Biochemist: How does a nanobody grip a patch of helix and strand where lysines and glutamates surround only a few hydrophobic side chains? That is the problem posed by this site on tRNA pseudouridine synthase B from the Bacteroidota/Chlorobiota group.

The target sequence is MTGTNKKYDFLQGEVLLFDKSKEWTSFDLVQRVRNVLCRNLGIKKMKVGHAGTLDPLASGLMILCTGKATKQIESFQEKDKEYSAILKLGATTPSYDMETEEEIVPCKLPTKEKIAEILHKFIGESDQVPPLYSAVKIKGVRAFDYARRGEKPKLNPKKVIIKEINLKSIDLPFITIYVKCGKGTYIRSLARDIGRELGCGAYITELRRTKIGNFNVDDAMTIDDFLKNIKTFVTN

The starting nanobody is QVQLVESGGGLVQAGGSLRLSCAASGFTGKPLLAAWYRQAPGKEREWVAAIPLRSGETKYADSVKGRFTISRDNAKNTVYLQMNSLKPEDTAVYYCYVTTLESYWGQGTQVTVSA

Predicted starting complex, target first:
């Protein structure tokens, strides 16, 4: 099964599963892994990339590829993803997460049955407007760069698919949902759209990616685990 | 004990039709949505069609629009998928899916479309 007996060859290529903690960017994680590998292998440069960004305030599964395994990045990007998310109802933020300031939406919070009914309307294929705080490009400039300048460019919808969405728990104004979705789905946009359908606004307070395809976050290591075991990984 | 039992799969020539059935029983909560998914060999399971049970507003994947029809018979607690104008790429195991506040899957029924 998984074990420390595996002989690693990071230059020929490895596929590594990381559980990214909150407040790390995806870039920070890749950079740290690359630097640690280069130092411990005695080399100046190595290809290390990731197979799908997680927002800084999100946690969970990231796939990193080293060396020649970076050729597989696109195939991992095509796989379905699974998330656990906590949404706050009755409020919204410009980013639809906790990165920007909350605005209360006066409303009567919905019943459990109404929430579940509305969630299920999102199953299937649809057009989703990406969030403004994203890497989506508009005339060669990322939407995030427009947002940082205080601009609100028009974002074109992108086709997405929600394969599964279920209410897992309710503790108003908070709900916990499970989502399985295809490539390119923004859970922040989903939260926005759920809040609009409920008539009360919503944004993400917690987001965790638990699976990419058949890869499970339960099989992933933290950056701290990687650092503690790096000498073992490079000498076997 | 919740049970979803699919039937109606089989072998059919391209251009033919099949009707899948999913008999549902054992729910303690109110079913909110029924759907069909399919999984071809070596591929991930994909969504095909859904019917929210309160509104009845059907939805279809682009690959099956105009050819497949999801419907229900509340008296029999049964959901159907009528599949017309079948193509070899429709070959897959088809799964019934029903939600309450929890999700339930059937065991699957094989559909094979020969050229």
């Amino acid at each position: 099964m998984t074990g420390t007996n595996k002989k690693y060859d990071f230059l020929q290529g490895e596929v590594l599963l990381f559980d990214k903690s909150k407040e790390w960017t995806s870039f920070d994680l890749v950079q740290r892994v690359r630097n640690v590998l280069c130092r411990n292998l005695g080399i100046k440069k190595m290809k290390v990339g990731h197979a799908g960004t997680l927002d800084p305030l999100a946690s969970g599964l990231m796939i990193l590829c080293t060396g020649k395994a970076t050729k597989q990045i696109e195939s991992f990007q095509e796989k379905d993803k699974e998330y656990s998310a906590i949404l706050k109802l009755g409020a919204t933020t410009p980013s639809y997460d906790m990165e920007t300031e909350e605005e209360i939406v006066p409303c009567k919070l919905p019943t459990k049955e109404k929430i579940a009914e509305i969630l299920h309307k999102f199953i299937g294929e649809s057009d989703q407007v990406p969030p403004l705080y994203s890497a989506v490009k508009i005339k060669g400039v990322r939407a995030f760069d427009y947002a940082r300048r205080g601009e609100k460019p028009k974002l074109n919808p992108k086709k997405v698919i929600i394969k599964e969405i279920n209410l897992k728990s309710i503790d108003l104004p908070f709900i916990t949902i499970y989502v399985k979705c295809g490539k390119g789905t923004y859970i922040r946009s989903l939260a926005r759209d759920i809040g609009r359908e409920l008539g009360c606004g919503a944004y993400i307070t917690e987001l965790r990616r638990t699976k990419i395809g058949n890869f499970n976050v339960d099989d992933a290591m933290t950056i701290d685990d990687f650092l503690k075991n790096i000498k073992t990984f490079v000498t076997n | 004990q919740v049970q979803l039992v699919e039937s109606g799969g089989g072998l059919v020539q391209a251009g033919g039709s099949l009707r899948l059935s999913c008999a549902a029983s054992g729910f303690t909560g109110k079913p909110l949505l029924a759907a069909w998914y399919r999984q071809a060999p070596g591929k991930e399971r994909e969504w095909v069609a859904a019917i929210p049970l309160r509104s009845g507003e059907t939805k279809y994947a682009d690959s099956v629009k105009g050819r497949f029809t999801i419907s229900r018979d509340n008296a029999k607690n049964t959901v159907y998928l009528q599949m017309n104008s079948l193509k070899p790429e429709d070959t897959a195991v088809y799964y019934c899916y029903v939600t309450t506040l929890e999700s339930y899957w059937g065991q699957g029924t094989q559909v094979t479309v020969s050229a």

Structural biologist: The structures and the effects on binding are all computed, not measured. Numbering runs sequentially along each chain rather than by an antibody scheme. Each trial makes a substitution in the parent sequence, meaning the best nanobody so far, and is judged against it.

Biochemist: What happens with Y97F, in CDR3?

Structural biologist: The binder's Tyr97 only grazes the target's Glu164 and Asn166. Phenylalanine is predicted to diminish binding, and no reliable pose emerges. Only the hydroxyl is removed, so it may matter, though those faint contacts don't show why.

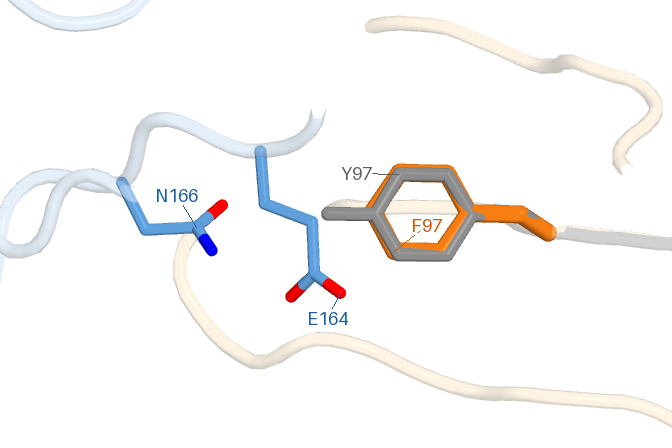
Y97F overlaid on the parent's pose near target Glu164 and Asn166, with the old side chain gray, the new one orange and target residues blue. In every panel, a dashed line is a polar contact in that particular model; only those that persist from model to model count as bonds in the text.

Biochemist: And L32I, in CDR1?

Structural biologist: The binder's Leu32 rests against Ala116 and His120 on the target helix. Its isomer is predicted to diminish binding, leaving the complex uncertain. Moving the branch next to the backbone may fit the helix surface less well.

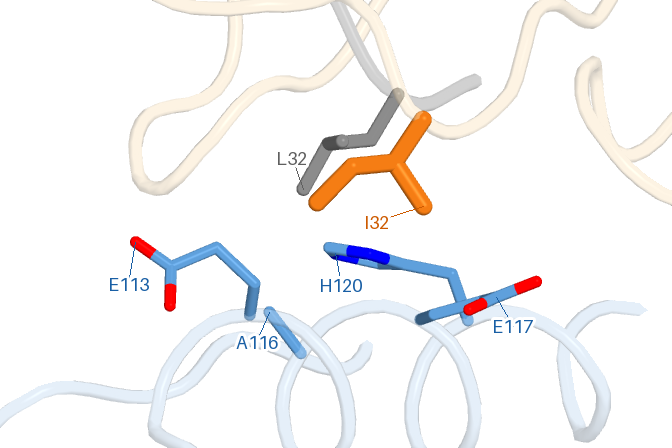
L32I beside target Glu113, Ala116, Glu117 and His120.

Biochemist: What about R54H, in CDR2?

Structural biologist: Arg54 of the nanobody forms a salt bridge with the target's Glu117. The prediction is diminished binding, with no dependable placement. Histidine is shorter and mostly neutral, so it probably cannot maintain the ion pair.

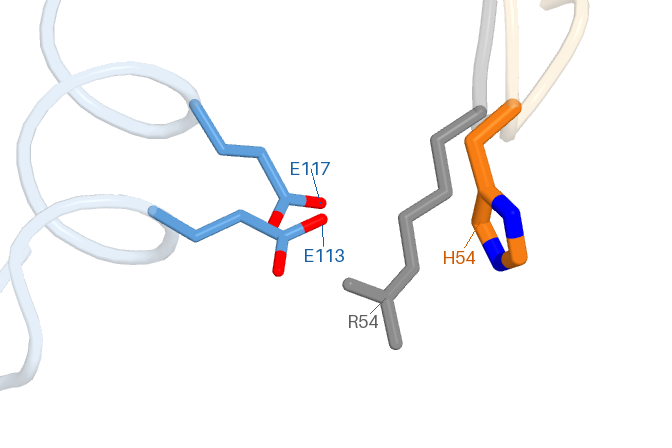
R54H overlaid on the parent's pose, with target Glu113 and Glu117.

Biochemist: How does Y97N fare?

Structural biologist: This replaces the tyrosine that brushes target Glu164 and Asn166 with a small amide. It is predicted to diminish binding, and the new contacts are unclear. Together with the phenylalanine result, that suggests neither a ring nor a polar group alone can replace tyrosine.

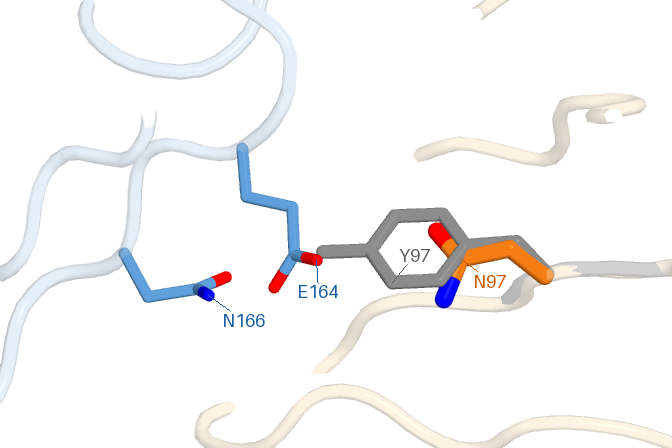
Y97N overlaid on the parent's pose, with target Glu164 and Asn166.

Biochemist: What does K59V do?

Structural biologist: In CDR2, Lys59 hydrogen-bonds to the target backbone at Lys121 and Ile123. Valine is predicted to diminish binding and yields no convincing pose. Its side chain has neither the reach nor a donor group, so those bonds are presumably lost.

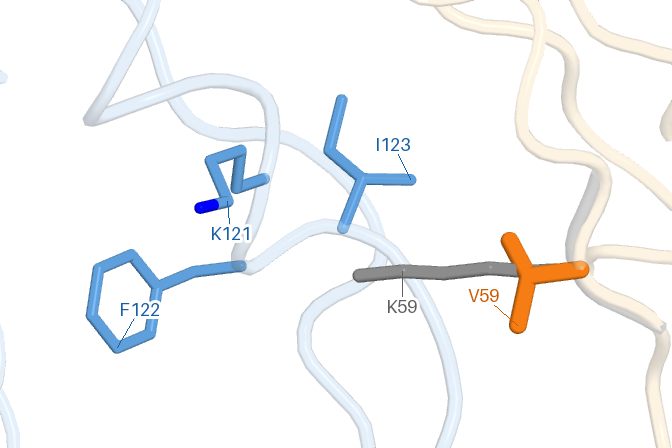
K59V overlaid on the parent's pose, with target Lys121, Phe122 and Ile123.

Biochemist: And L33D?

Structural biologist: Leu33, in CDR1, lies against the target's His120 and Ile123. Aspartate there is predicted to diminish binding. The geometry is unresolved, but a carboxylate would probably pay heavily to shed its water beside an isoleucine.

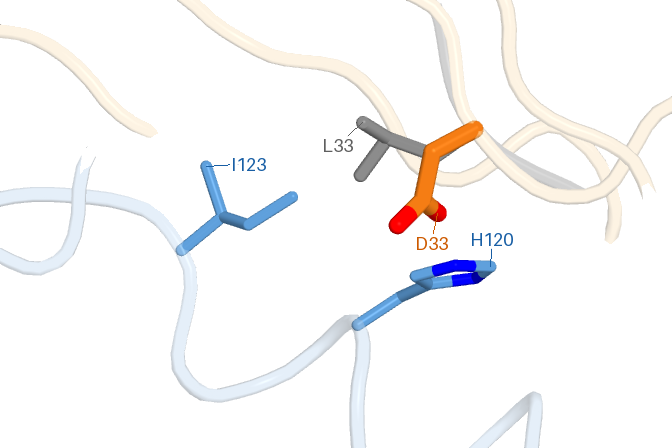
L33D overlaid on the parent's pose, with target His120 and Ile123.

Biochemist: What comes of A50V?

Structural biologist: Ala50, in CDR2, just reaches the target's Ile123. The substitution is predicted to diminish binding, without a trustworthy pose. The added methyl groups might crowd neighboring residues, although so slight a contact doesn't settle the cause.

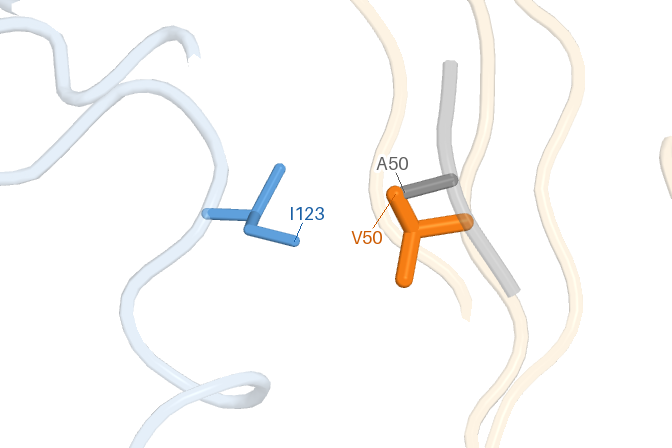
A50V beside target Ile123.

Biochemist: How about T99D, in CDR3?

Structural biologist: The binder's Thr99 sits against target His120 and hydrogen-bonds to it. Aspartate is predicted to diminish binding, and its contacts cannot be assigned. Although it can pair with histidine in principle, a charge may be costly in this close-packed spot.

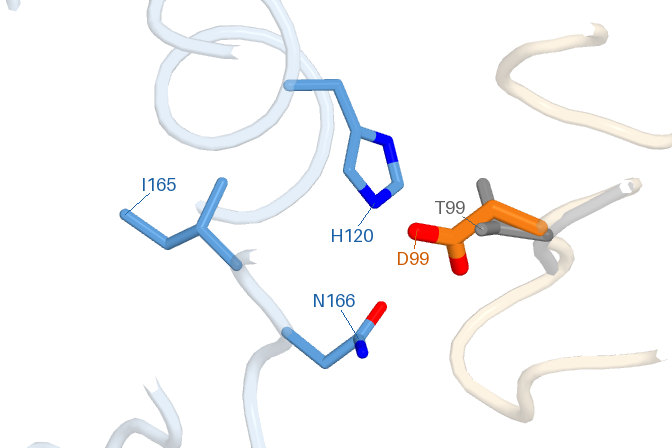
T99D overlaid on the parent's pose, with target His120, Ile165 and Asn166.

Biochemist: And next door, T100S?

Structural biologist: The binder's Thr100 makes only glancing contact with target His120. Serine is predicted to boost binding, so T100S joins the parent sequence. It touches that histidine just as lightly, so the contacts don't explain the gain. Losing a methyl group may let the loop settle more comfortably.

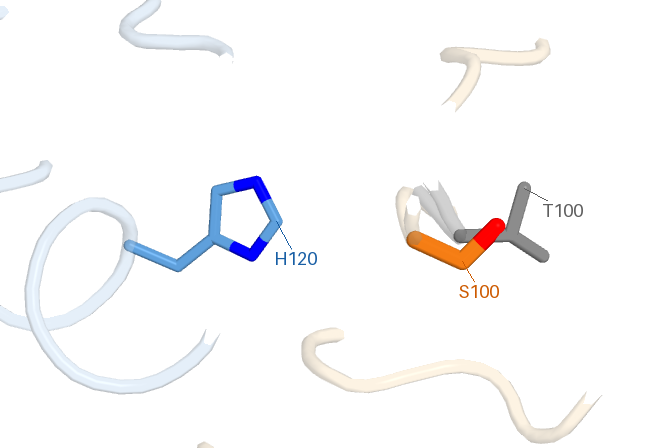
T100S beside target His120.

Biochemist: What happens with S103K?

Structural biologist: Ser103, in CDR3, hydrogen-bonds to the target's Asn166. Lysine is predicted to diminish binding sharply, with no credible pose. A long, charged chain probably cannot reproduce that short-range bond.

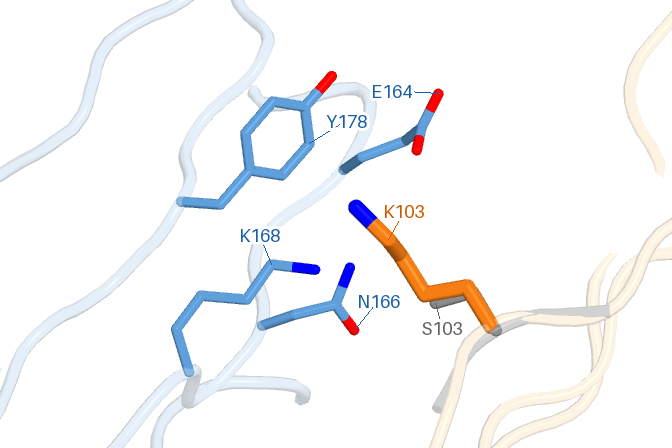
S103K overlaid on the parent's pose, with target Glu164, Asn166, Lys168 and Tyr178.

Biochemist: And S103T?

Structural biologist: The same serine, bonded to target Asn166, now keeps its hydroxyl and gains a methyl. This too is predicted to diminish binding greatly, and the arrangement is uncertain. Both replacements are larger than serine, which suggests that space is tight.

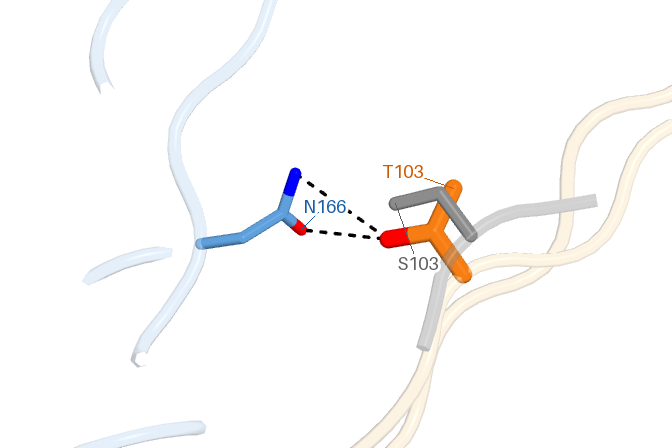
S103T beside target Asn166.

Biochemist: What does Y97F do now that the parent sequence carries T100S?

Structural biologist: Here the binder's Tyr97 lightly contacts target Ile123 as well as Glu164 and Asn166. Removing its hydroxyl is predicted to diminish binding markedly, again without a reliable pose. The hydroxyl seems to matter in both backgrounds, despite the sparse contacts.

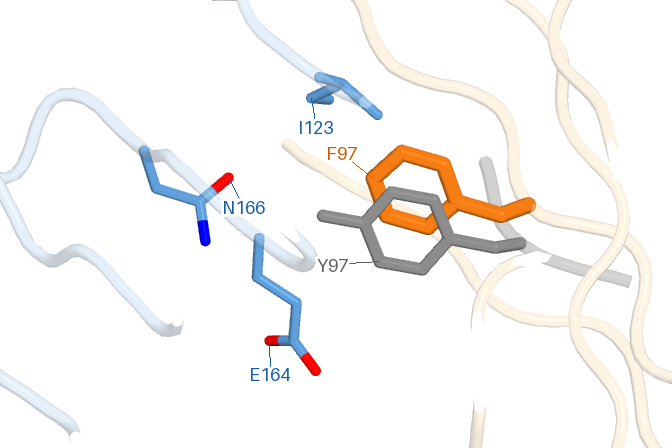
Y97F beside target Ile123, Glu164 and Asn166.

Biochemist: How does R54S fare?

Structural biologist: The binder's Arg54 lies against target Glu117 and forms a salt bridge with it. Serine is predicted to diminish binding severely, and no clear complex results. As with histidine, the likely cause is the loss of a positive charge long enough to reach the glutamate.

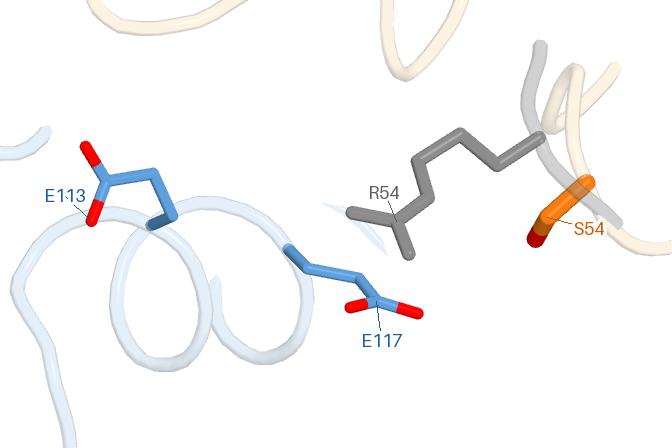
R54S beside target Glu113 and Glu117.

Biochemist: What about L32F?

Structural biologist: The binder's Leu32 still leans on target Ala116 and His120. Phenylalanine is predicted to boost binding, and the parent sequence now carries L32F+T100S. The ring lies against target Ala116 and Glu117. Its broad, flat face may cover that part of the helix better than leucine or isoleucine can.

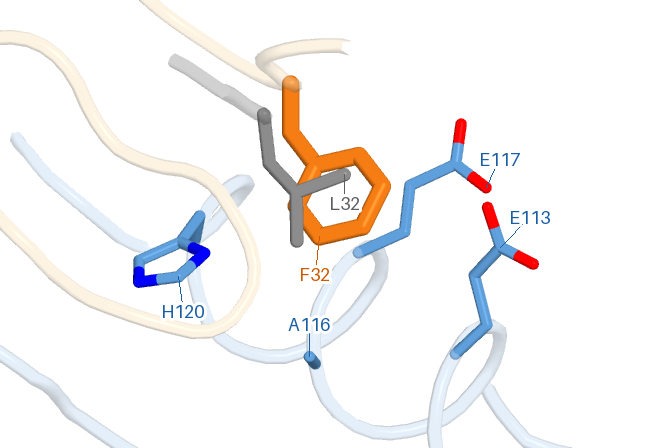
L32F beside target Glu113, Ala116, Glu117 and His120.

Biochemist: And F32T?

Structural biologist: This removes the ring covering target Ala116 and Glu117. It is predicted to diminish binding steeply, leaving the placement in doubt. Threonine is small, polar and branched near the backbone like isoleucine, so it probably offers too little nonpolar surface, in an unsuitable shape.

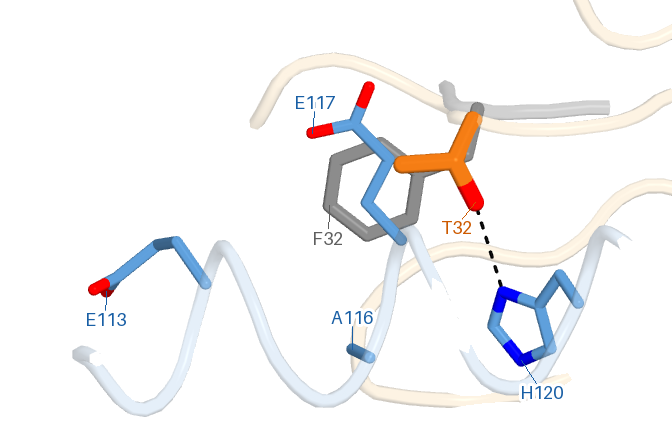
F32T beside target Glu113, Ala116, Glu117 and His120.

Biochemist: What does F32Y do?

Structural biologist: It adds a hydroxyl to the ring that meets target Ala116 and Glu117, and is predicted to diminish binding strongly. Tyrosine keeps both contacts, but elsewhere the binder's Glu44 loses its hydrogen bond to the backbone of target Asp80. The hydroxyl might be hard to accommodate and shift the whole nanobody, though the local contacts don't explain so large an effect.

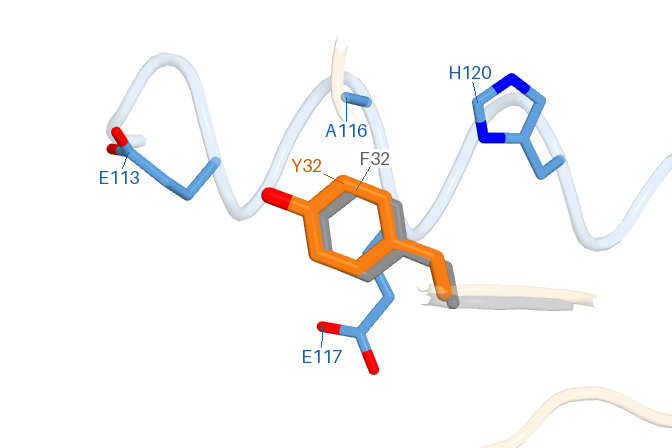
F32Y beside target Glu113, Ala116, Glu117 and His120.

Biochemist: And T99G?

Structural biologist: In this parent sequence, Thr99 rests against target His120 without the earlier hydrogen bond. Glycine is predicted to boost binding greatly, and it is kept. It scarcely contacts the histidine, but the binder's Tyr97 now presses against that residue and hydrogen-bonds to it. Removing the side chain plausibly clears room for the tyrosine, which aspartate would not do.

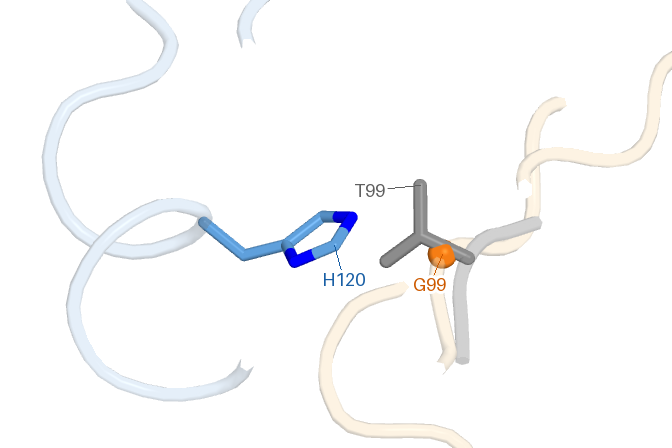
T99G beside target His120.

Biochemist: Which design comes out best overall?

Structural biologist: The one carrying L32F+T99G+T100S. It is predicted to bind far better than the starting nanobody, and its interface is modelled with confidence.

Its sequence is QVQLVESGGGLVQAGGSLRLSCAASGFTGKPFLAAWYRQAPGKEREWVAAIPLRSGETKYADSVKGRFTISRDNAKNTVYLQMNSLKPEDTAVYYCYVGSLESYWGQGTQVTVSA

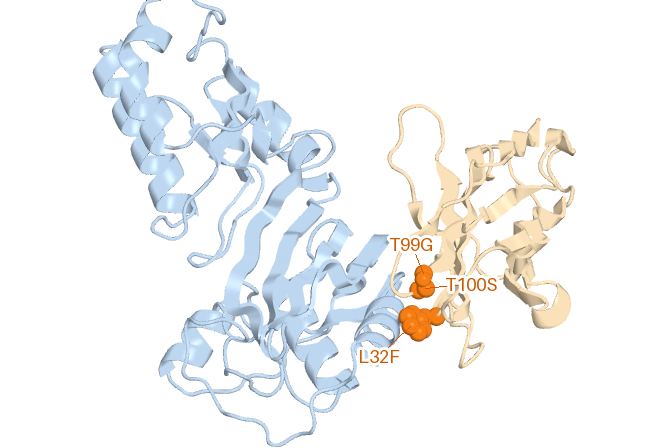
The whole final complex, with the target pale blue, the binder pale orange and the L32F+T99G+T100S positions as orange spheres.

Biochemist: So what does this target want from a binder?

Structural biologist: The predictions favor aromatic packing on the helix, flanked by polar groups of suitable reach. The binder's Phe32 covers target Glu113, Ala116 and Glu117, while the binder's Leu33 and Tyr97 meet target His120. Small CDR3 residues, Gly99 and Ser100, are preferred nearby. Among the binder's polar residues, the predictions favor long, positive Arg54 for target Glu117, Lys59 for the backbone of target Lys121 and Ile123, and compact Ser103 for target Asn166.

Other modelled contacts, mostly from the framework, go untested by substitution. The binder's Tyr37 and Arg45 hydrogen-bond to target Lys163, and its Trp47 covers target Gly124, Glu125 and Ile161. Its Glu44 bonds to the backbone of target Asp80, its Asp62 pairs with target Lys159, and its Leu101 and Trp105 lie against target Lys112 and Glu164, respectively.

On the binder, the predictions argue against isoleucine, threonine or tyrosine at 32, aspartate at 33 or 99, extra bulk at 50 or 103, and shorter, neutral residues at 54 or 59. At 97, they favor keeping both the ring and its hydroxyl.